How does a small protein grip a surface where greasy side chains lie among charged ones? Nonpolar groups favor burial, while charges need water or an opposite partner. Here the surface is a largely helical site on the ribonuclease VapC from an unclassified Caulobacter, and the binder is a 94-residue miniprotein.

Target sequence: MFVDASAWTAMLLEEPEAEVFRVKLLDAVDVTTSAIANWETVRAVTREATGDMPAVARRLKVLQAMAKTRVLPIGEAEQVVALEAHVRFGKGVHPARLNMGDCFAYACAKVHGVPLLYKGEHFVMTDIDAA

Starting binder: DDRRRRRDDDDDDEIKKEILRALMKLSGLVTNDETEELVLKFFKVFKDYFKSGGDSEPAKEILKLLKEFSNNADSDDILDLIDKLKELFKKLVR

A model of the two together, with the target as the first chain:
């Protein structure tokens, strides 16, 4: 599976979905994410919680290590699919309103042929398989 | 020591998953630097315990950390998770 920033954020902030996501992480054969998802997670959690950005980044790294998470590279294959996702589902184009980070999460999941673990309404309106 | 050799690797894997879930939850509940550092240290020592196949030195450090958790807990939710971690670890070493 590929884990979106919305799911990492939910786990670090103890949102209602956190425990379901932890079960899914531990039952998954392969857990992946990206540097962009990590960037978005650290900024979102730092905005909402006590602590500074380095402390939040450390907590995220520990959580990802517990789940044996691999950080996937982002290259030209992901760039091409992310641009296609923006054209199809992007903010200002479609009700899904995918932002840049969403488009790259979509692209990483599509390029690697894995389902996406996410929270919220954006990806529900796309053709991505949910984890 | 037979107690360090678990009966079934699948049973140990389930207990390991439960410990990891509890640590993941605990990391999200802590709001002070001391408790966050204890969670990180517990995770590192727990990994060393499994890498070693259950050596006594990592096991002693885990028991020490669980006591430090209890002494530094600032909520009933955290104390409940620490108690759950103690019970799960006792099952793992028996």
């Amino acid at each position: 599976m590929f884990v979106d920033a919305s799911a990492w954020t939910a786990m670090l902030l103890e949102e209602p979905e956190a425990e379901v996501f932890r079960v899914k992480l531990l039952d998954a054969v392969d857990v992946t994410t990206s540097a962009i998802a990590n960037w978005e997670t650290v900024r979102a959690v730092t905005r909402e919680a006590t602590g500074d950005m380095p402390a939040v980044a450390r907590r995220l790294k520990v959580l990802q290590a517990m789940a044996k998470t691999r950080v996937l590279p982002i290259g030209e294959a992901e760039q091409v699919v992310a641009l296609e996702a923006h054209v199809r589902f992007g903010k200002g184009v479609h009700p899904a309103r995918l932002n840049m980070g969403d488009c790259f999460a979509y692209a990483c999941a599509k390029v690697h042929g894995v389902p996406l673990l996410y929270k919220g309404e954006h990806f529900v309106m796309t053709d991505i398989d949910a984890a | 020591d037979d107690r360090r050799r678990r009966r079934d690797d699948d049973d140990d894997d389930e207990i390991k998953k439960e410990i990891l879930r509890a640590l993941m939850k605990l990391s999200g509940l802590v709001t002070n630097d001391e408790t966050e550092e204890l969670v990180l240290k517990f995770f590192k020592v727990f990994k060393d315990y499994f890498k070693s196949g259950g050596d006594s030195e990592p096991a002693k450090e885990i028991l020490k950390l669980l006591k430090e958790f209890s002494n530094n807990a600032d909520s009933d939710d955290i104390l409940d998770l620490i108690d759950k971690l103690k019970e799960l670890f006792k099952k793992l070493v028996r």

All structures and binding effects here are computed estimates that only experiments could confirm. Each trial mutates the template, meaning the best binder so far, and is compared with it. The binder's first two helices face the target.

Trial 1. What happens with leucine in place of Met24 and glutamate in place of Lys25, both in helix 1?

Result: Predicted affinity falls, and no reliable pose emerges. Met24 lies against the target's Arg22, Leu26, Leu63, Met66 and Ala67, and Lys25 against its Glu14 and Arg22. Leucine may lack methionine's reach, and glutamate may repel Glu14.

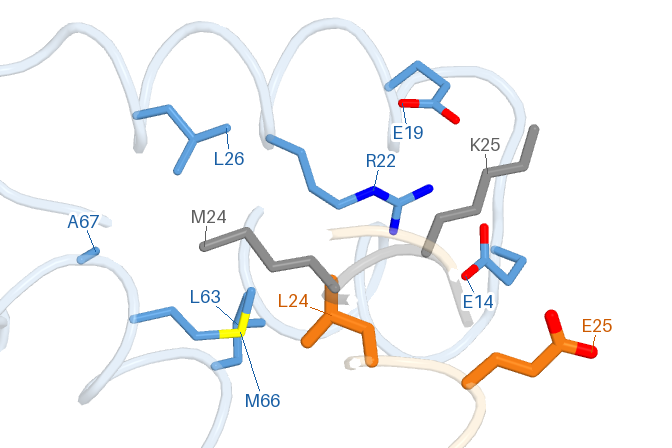
Leucine at 24 and glutamate at 25 near target Glu14, Leu26 and Met66, with old side chains gray, new ones orange and target residues blue. Here and below, any dashes link polar atoms that lie close in one sampled model; the text goes by what most predictions agree on, which may be fewer bonds.

Trial 2. What about valine in place of Lys17, lysine in place of Arg21 and valine in place of Leu29?

Result: The variant is predicted to bind worse, with no dependable placement. Shorter side chains may give up Arg21's packing on the target's Arg22 and Leu26, or Leu29's on its Glu14. Lys17 only grazes the target.

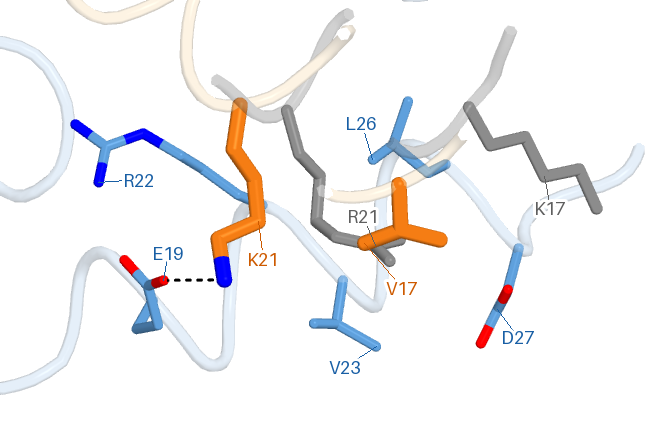
Lysine at 21 and valine at 17 near target Arg22, Leu26 and Asp27.

Trial 3. How does the binder fare with methionine in place of Arg21, isoleucine in place of Leu40 and lysine in place of Phe43?

Result: These mutations are expected to reduce affinity, and the pose is uncertain. In helix 2, Leu40 meets the target's Arg58 and Val62, while Phe43 covers its Val62, Ala65 and Met66. Putting a charge on that nonpolar patch is a plausible cost.

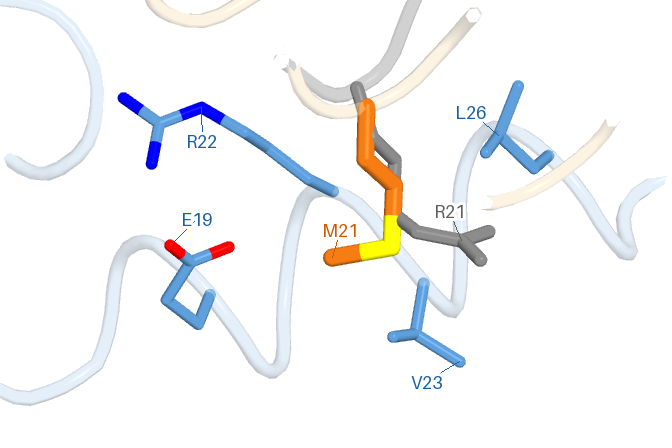
Methionine at 21 near target Glu19, Arg22 and Leu26.

Trial 4. What follows from leucine in place of Ser27 and tyrosine in place of Phe43?

Result: Predicted affinity rises sharply, and this becomes the template. Serine only brushes the target's Arg59, whereas leucine packs against Arg59, Val62 and Leu63, probably burying more nonpolar surface. Tyrosine keeps the ring against the target's Ala65 and Met66 and adds a hydrogen bond to Ala65's backbone. Either mutation, or both, could account for the gain.

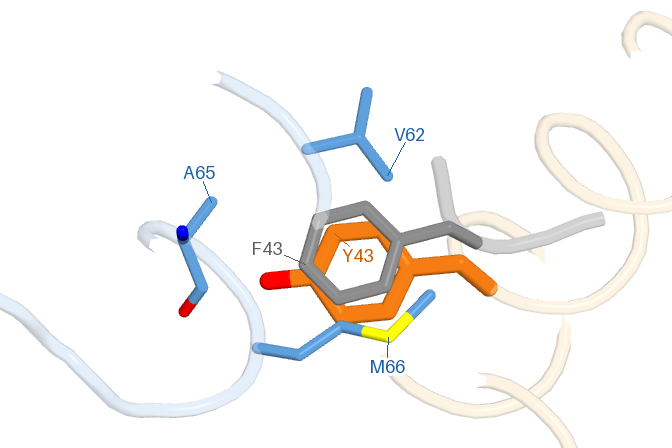
Tyrosine at 43 beside target Val62, Ala65 and Met66.

Trial 5. What is the effect of isoleucine in place of Leu23, glutamate in place of Asp33 and leucine in place of Glu36?

Result: Predicted affinity is essentially unchanged, so the template stays. Isoleucine still touches the target's Met66. Leucine gives up Glu36's salt bridge to the target's Arg58 but packs on that arginine, and the binder's Glu33 and Glu37 now pair with it, perhaps compensating.

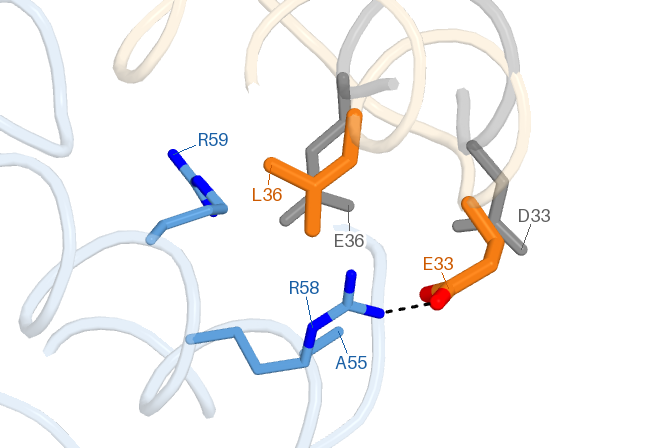
Leucine at 36 and glutamate at 33 near target Arg58 and Arg59.

Trial 6. How about phenylalanine in place of Leu27, lysine in place of Leu40 and tryptophan in place of Tyr43?

Result: This design is predicted to bind much worse. Phenylalanine reaches the target's Val62 and Met66 but leaves Arg59 and Leu63, suggesting a poorer fit. Lysine brings positive charge close to the target's Arg58, and tryptophan loses tyrosine's hydrogen bond.

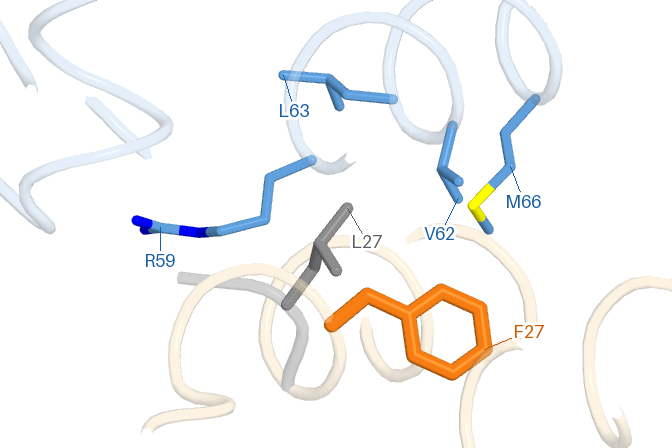
Phenylalanine at 27 among target Arg59, Val62, Leu63 and Met66.

Trial 7. What comes of glutamate in place of Lys25, arginine in place of Glu36 and glutamate in place of Leu40?

Result: Predicted affinity falls steeply, with no trustworthy pose. Glu36 pairs with the target's Arg58 and Lys25 lies by its Glu14, so both charge reversals could create repulsion. The part played by position 40, over the target's Val62, cannot be separated.

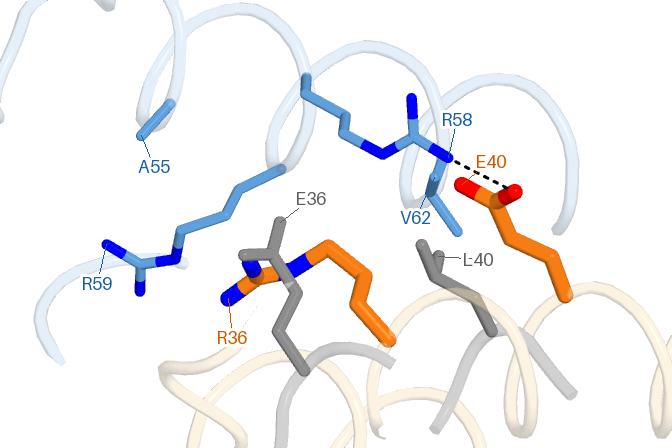
Arginine at 36 and glutamate at 40 near target Arg58, Arg59 and Val62.

Trial 8. What happens with aspartate in place of both Leu27 and Leu40?

Result: The pair is expected to reduce affinity greatly. Both aspartates touch the target's Val62, and the one at 27 makes a backbone hydrogen bond to its Arg59 but loses Leu63. Stripping water from short carboxylates probably costs more than the new polar contacts return.

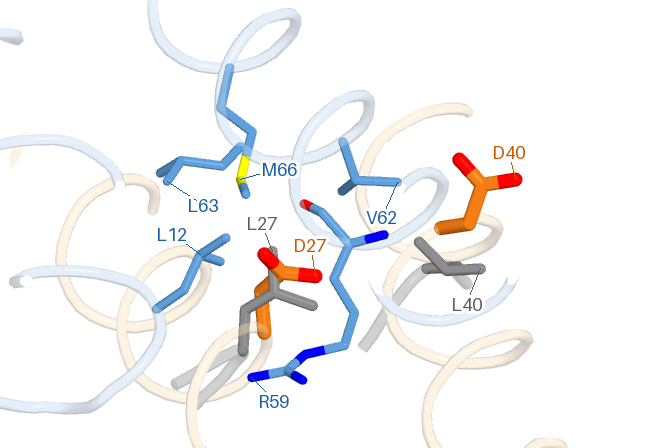
Aspartates at 27 and 40 near target Arg59, Val62 and Leu63.

Trial 9. What about valine in place of Gly28, glutamate in place of Leu40 and phenylalanine in place of Lys47?

Result: The combination is expected to enhance affinity and becomes the template. Valine packs on the target's Leu12 and Glu14, which glycine hardly reaches. Phenylalanine settles on the target's Met66 and Lys68, where lysine has no lasting contact. Glutamate, longer than aspartate, retains the packing on the target's Val62. Added burial at both ends of the site is a likely explanation.

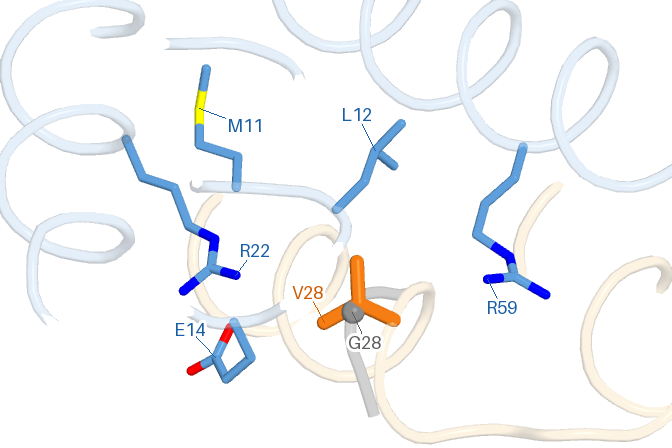
Valine at 28 beside target Met11, Leu12 and Glu14.

Trial 10. How does the binder respond to arginine in place of Lys25, serine in place of Glu36 and arginine in place of Val39?

Result: Predicted affinity falls substantially. Arginine at 25 keeps the salt bridge to the target's Glu14 but approaches its Arg22. Serine abandons salt bridges to the target's Arg58 and Arg59, and arginine at 39, replacing a marginal contact, also nears Arg59. Repulsion may outweigh a new bridge from the binder's Glu40 to Arg58.

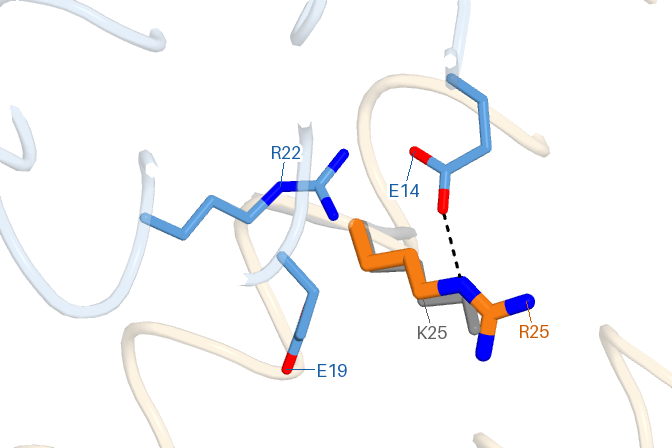
Arginine at 25 near target Glu14, Glu19 and Arg22.

Trial 11. What follows from arginine in place of Leu27 and glycine in place of Val39?

Result: The variant is predicted to bind far worse, and its position is unresolved. Leu27 nestles among the target's Arg59, Val62, Leu63 and Met66, presumably a poor home for positive charge. Glycine may also loosen helix 2.

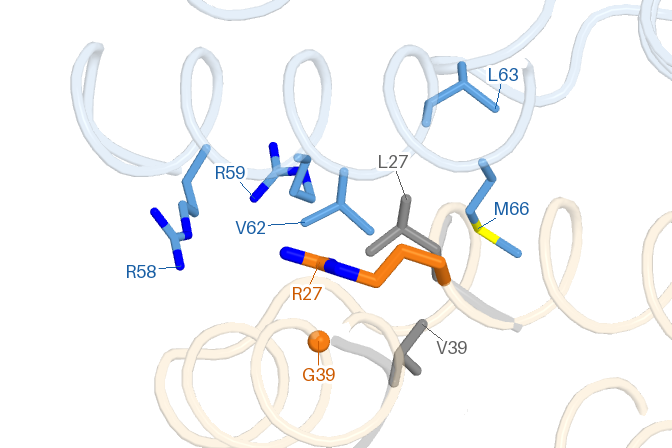
Arginine at 27 and glycine at 39 near target Arg59, Val62 and Met66.

Trial 12. What is the effect of glutamine in place of Leu20 and methionine in place of both Lys25 and Leu27?

Result: A large fall in affinity is predicted, without a credible pose. Glutamine puts a polar group where Leu20 meets the target's Leu26, and methionine cannot form Lys25's salt bridge to its Glu14. The packing at 27 may suffer too.

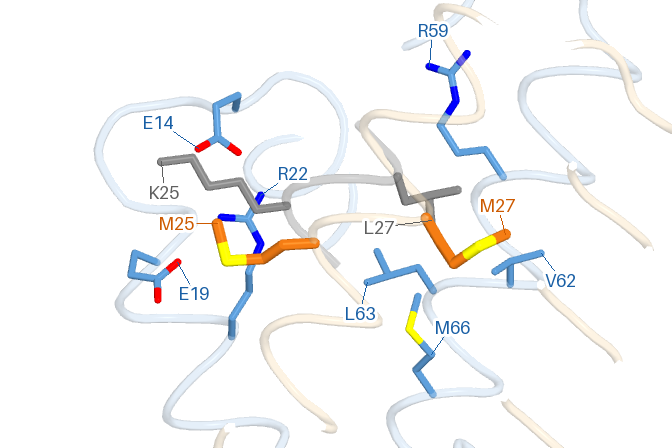
Methionines at 25 and 27, laid onto the template's pose near target Glu14, Val62 and Leu63.

Trial 13. And methionine in place of both Leu20 and Leu27?

Result: This binder is predicted to bind worse. Methionine at 20 only skims the target's Leu26, and at 27 it keeps Met66 while losing Arg59, Val62 and Leu63. Shape seems to matter alongside greasiness.

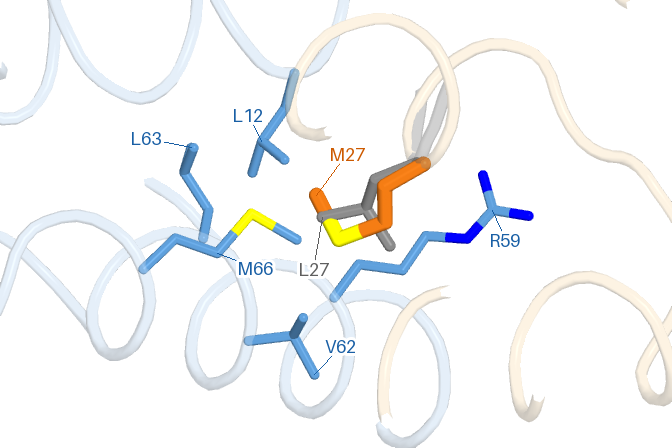
Methionine at 27 near target Val62, Leu63 and Met66.

Trial 14. What happens with arginine in place of Lys16, lysine in place of Arg21 and leucine in place of Phe47?

Result: Predicted affinity falls markedly. Lysine at 21 preserves the salt bridge to the target's Glu19 but loses its Val23, and leucine no longer reaches the target's Met66 or Lys68. Lost packing apparently outweighs any relief from position 16 leaving Lys68's like charge.

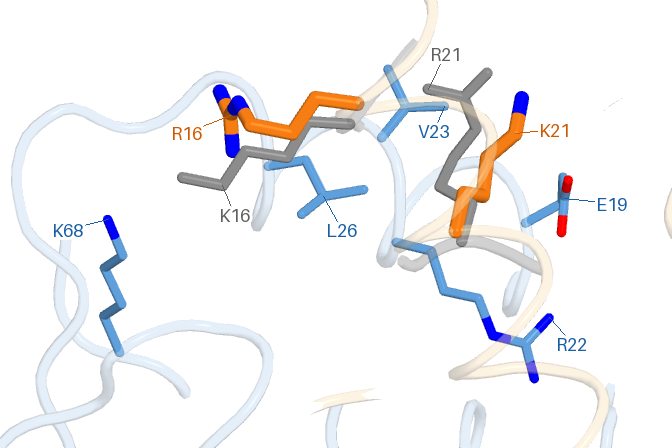
Lysine at 21 and arginine at 16, with target Glu19, Val23 and Lys68.

Trial 15. How about glutamate in place of Lys17 and asparagine in place of Phe47?

Result: These mutations are expected to reduce affinity considerably. Glutamate still packs on the target's Leu26 but turns a salt bridge with its Asp27 into a meeting of like charges. Asparagine loses the ring's contacts, so both mutations may contribute.

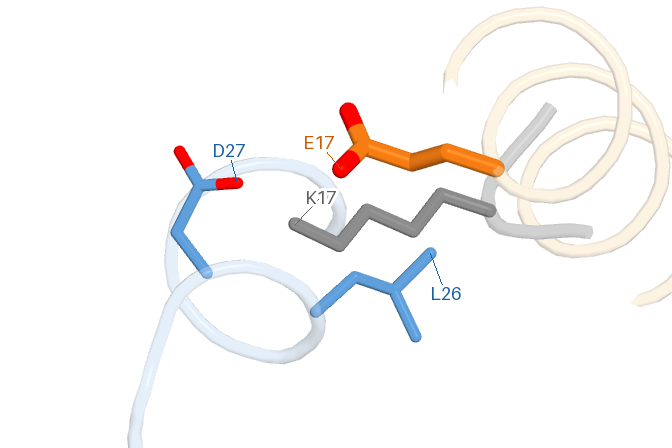
Glutamate at 17 beside target Leu26 and Asp27.

Trial 16. What comes of arginine in place of Lys25 and aspartate in place of Leu27?

Result: The design is predicted to bind much worse, with no convincing pose. Aspartate probably forfeits leucine's nonpolar burial, while arginine may approach the target's Arg22, as in trial 10.

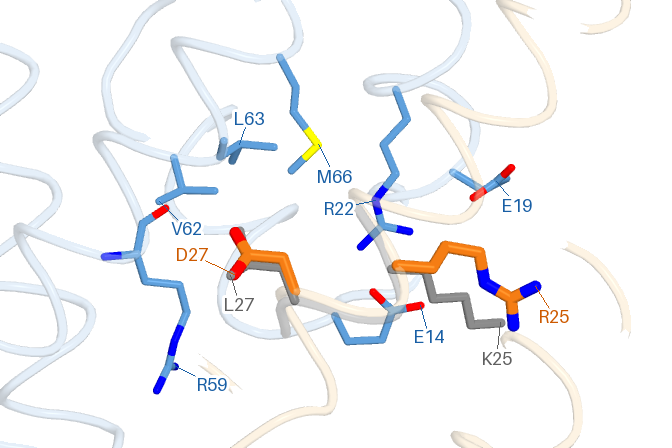
Aspartate at 27 and arginine at 25, laid onto the template's pose near target Glu14, Arg22 and Leu63.

Trial 17. What about lysine in place of both Asp2 and Glu57, with valine in place of Leu65?

Result: Predicted affinity holds about steady, and the template is retained. These binder positions, in a loop and helix 3, make no lasting target contact before or after.

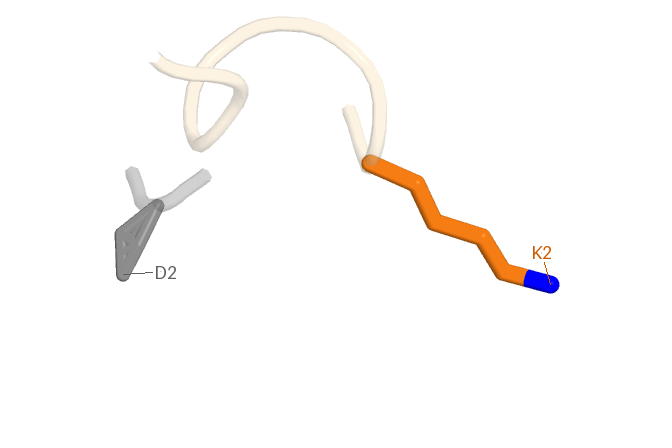
Lysine at 2, with the old binder laid onto the new pose and no target residue close enough to draw.

Trial 18. What follows from lysine in place of Leu27 and alanine in place of Phe47?

Result: Predicted affinity falls a long way, and the placement is unreliable. Lysine would bring charge near the target's Arg59 and Leu63, while alanine is probably too small to cover its Met66 and Lys68.

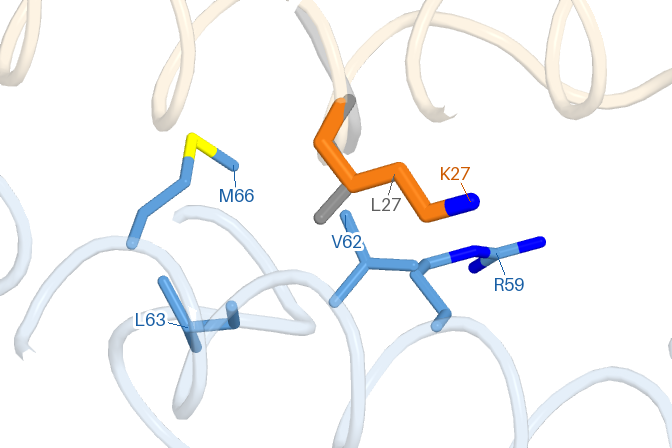
Lysine at 27, laid onto the template's pose among target Arg59, Val62, Leu63 and Met66.

The best design is that of trial 9, carrying Leu27, Val28, Glu40, Tyr43 and Phe47. It has a confidently modelled interface and is predicted to bind far better than the starting binder.

Final binder: DDRRRRRDDDDDDEIKKEILRALMKLLVLVTNDETEELVEKFYKVFFDYFKSGGDSEPAKEILKLLKEFSNNADSDDILDLIDKLKELFKKLVR

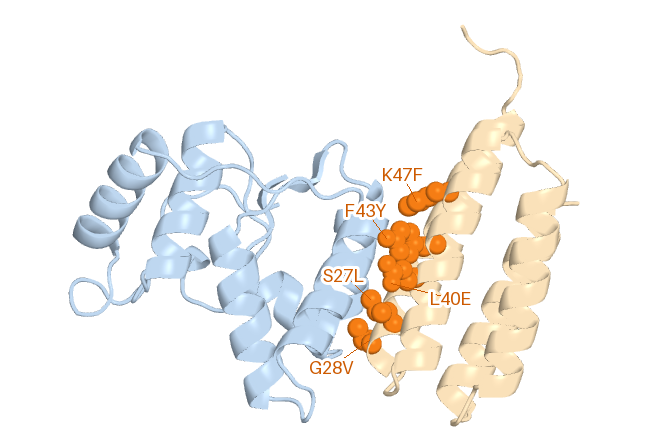
The final complex, with the target pale blue, the binder pale orange and side chains that differ from the start as orange spheres.

Because mutations come in groups, preferences at single positions are inferences. The predictions favor a nonpolar core, with the binder's Leu20, Met24 and Leu27 covering the target's Leu26, Val62, Leu63 and Met66. They also favor valine at 28 against the target's Leu12, and the rings of Tyr43 and Phe47 over its Met66.

Around that core, the predictions favor matched charges: the binder's Lys17, Arg21 and Lys25 opposite the target's Asp27, Glu19 and Glu14, respectively, and acidic helix 2 residues, such as those at 33 and 36, near its Arg58 and Arg59. They argue against charge or a different shape at 27, smaller side chains at 47, reversed charges at 17 or 25, and positive residues at 36, 39 or 40.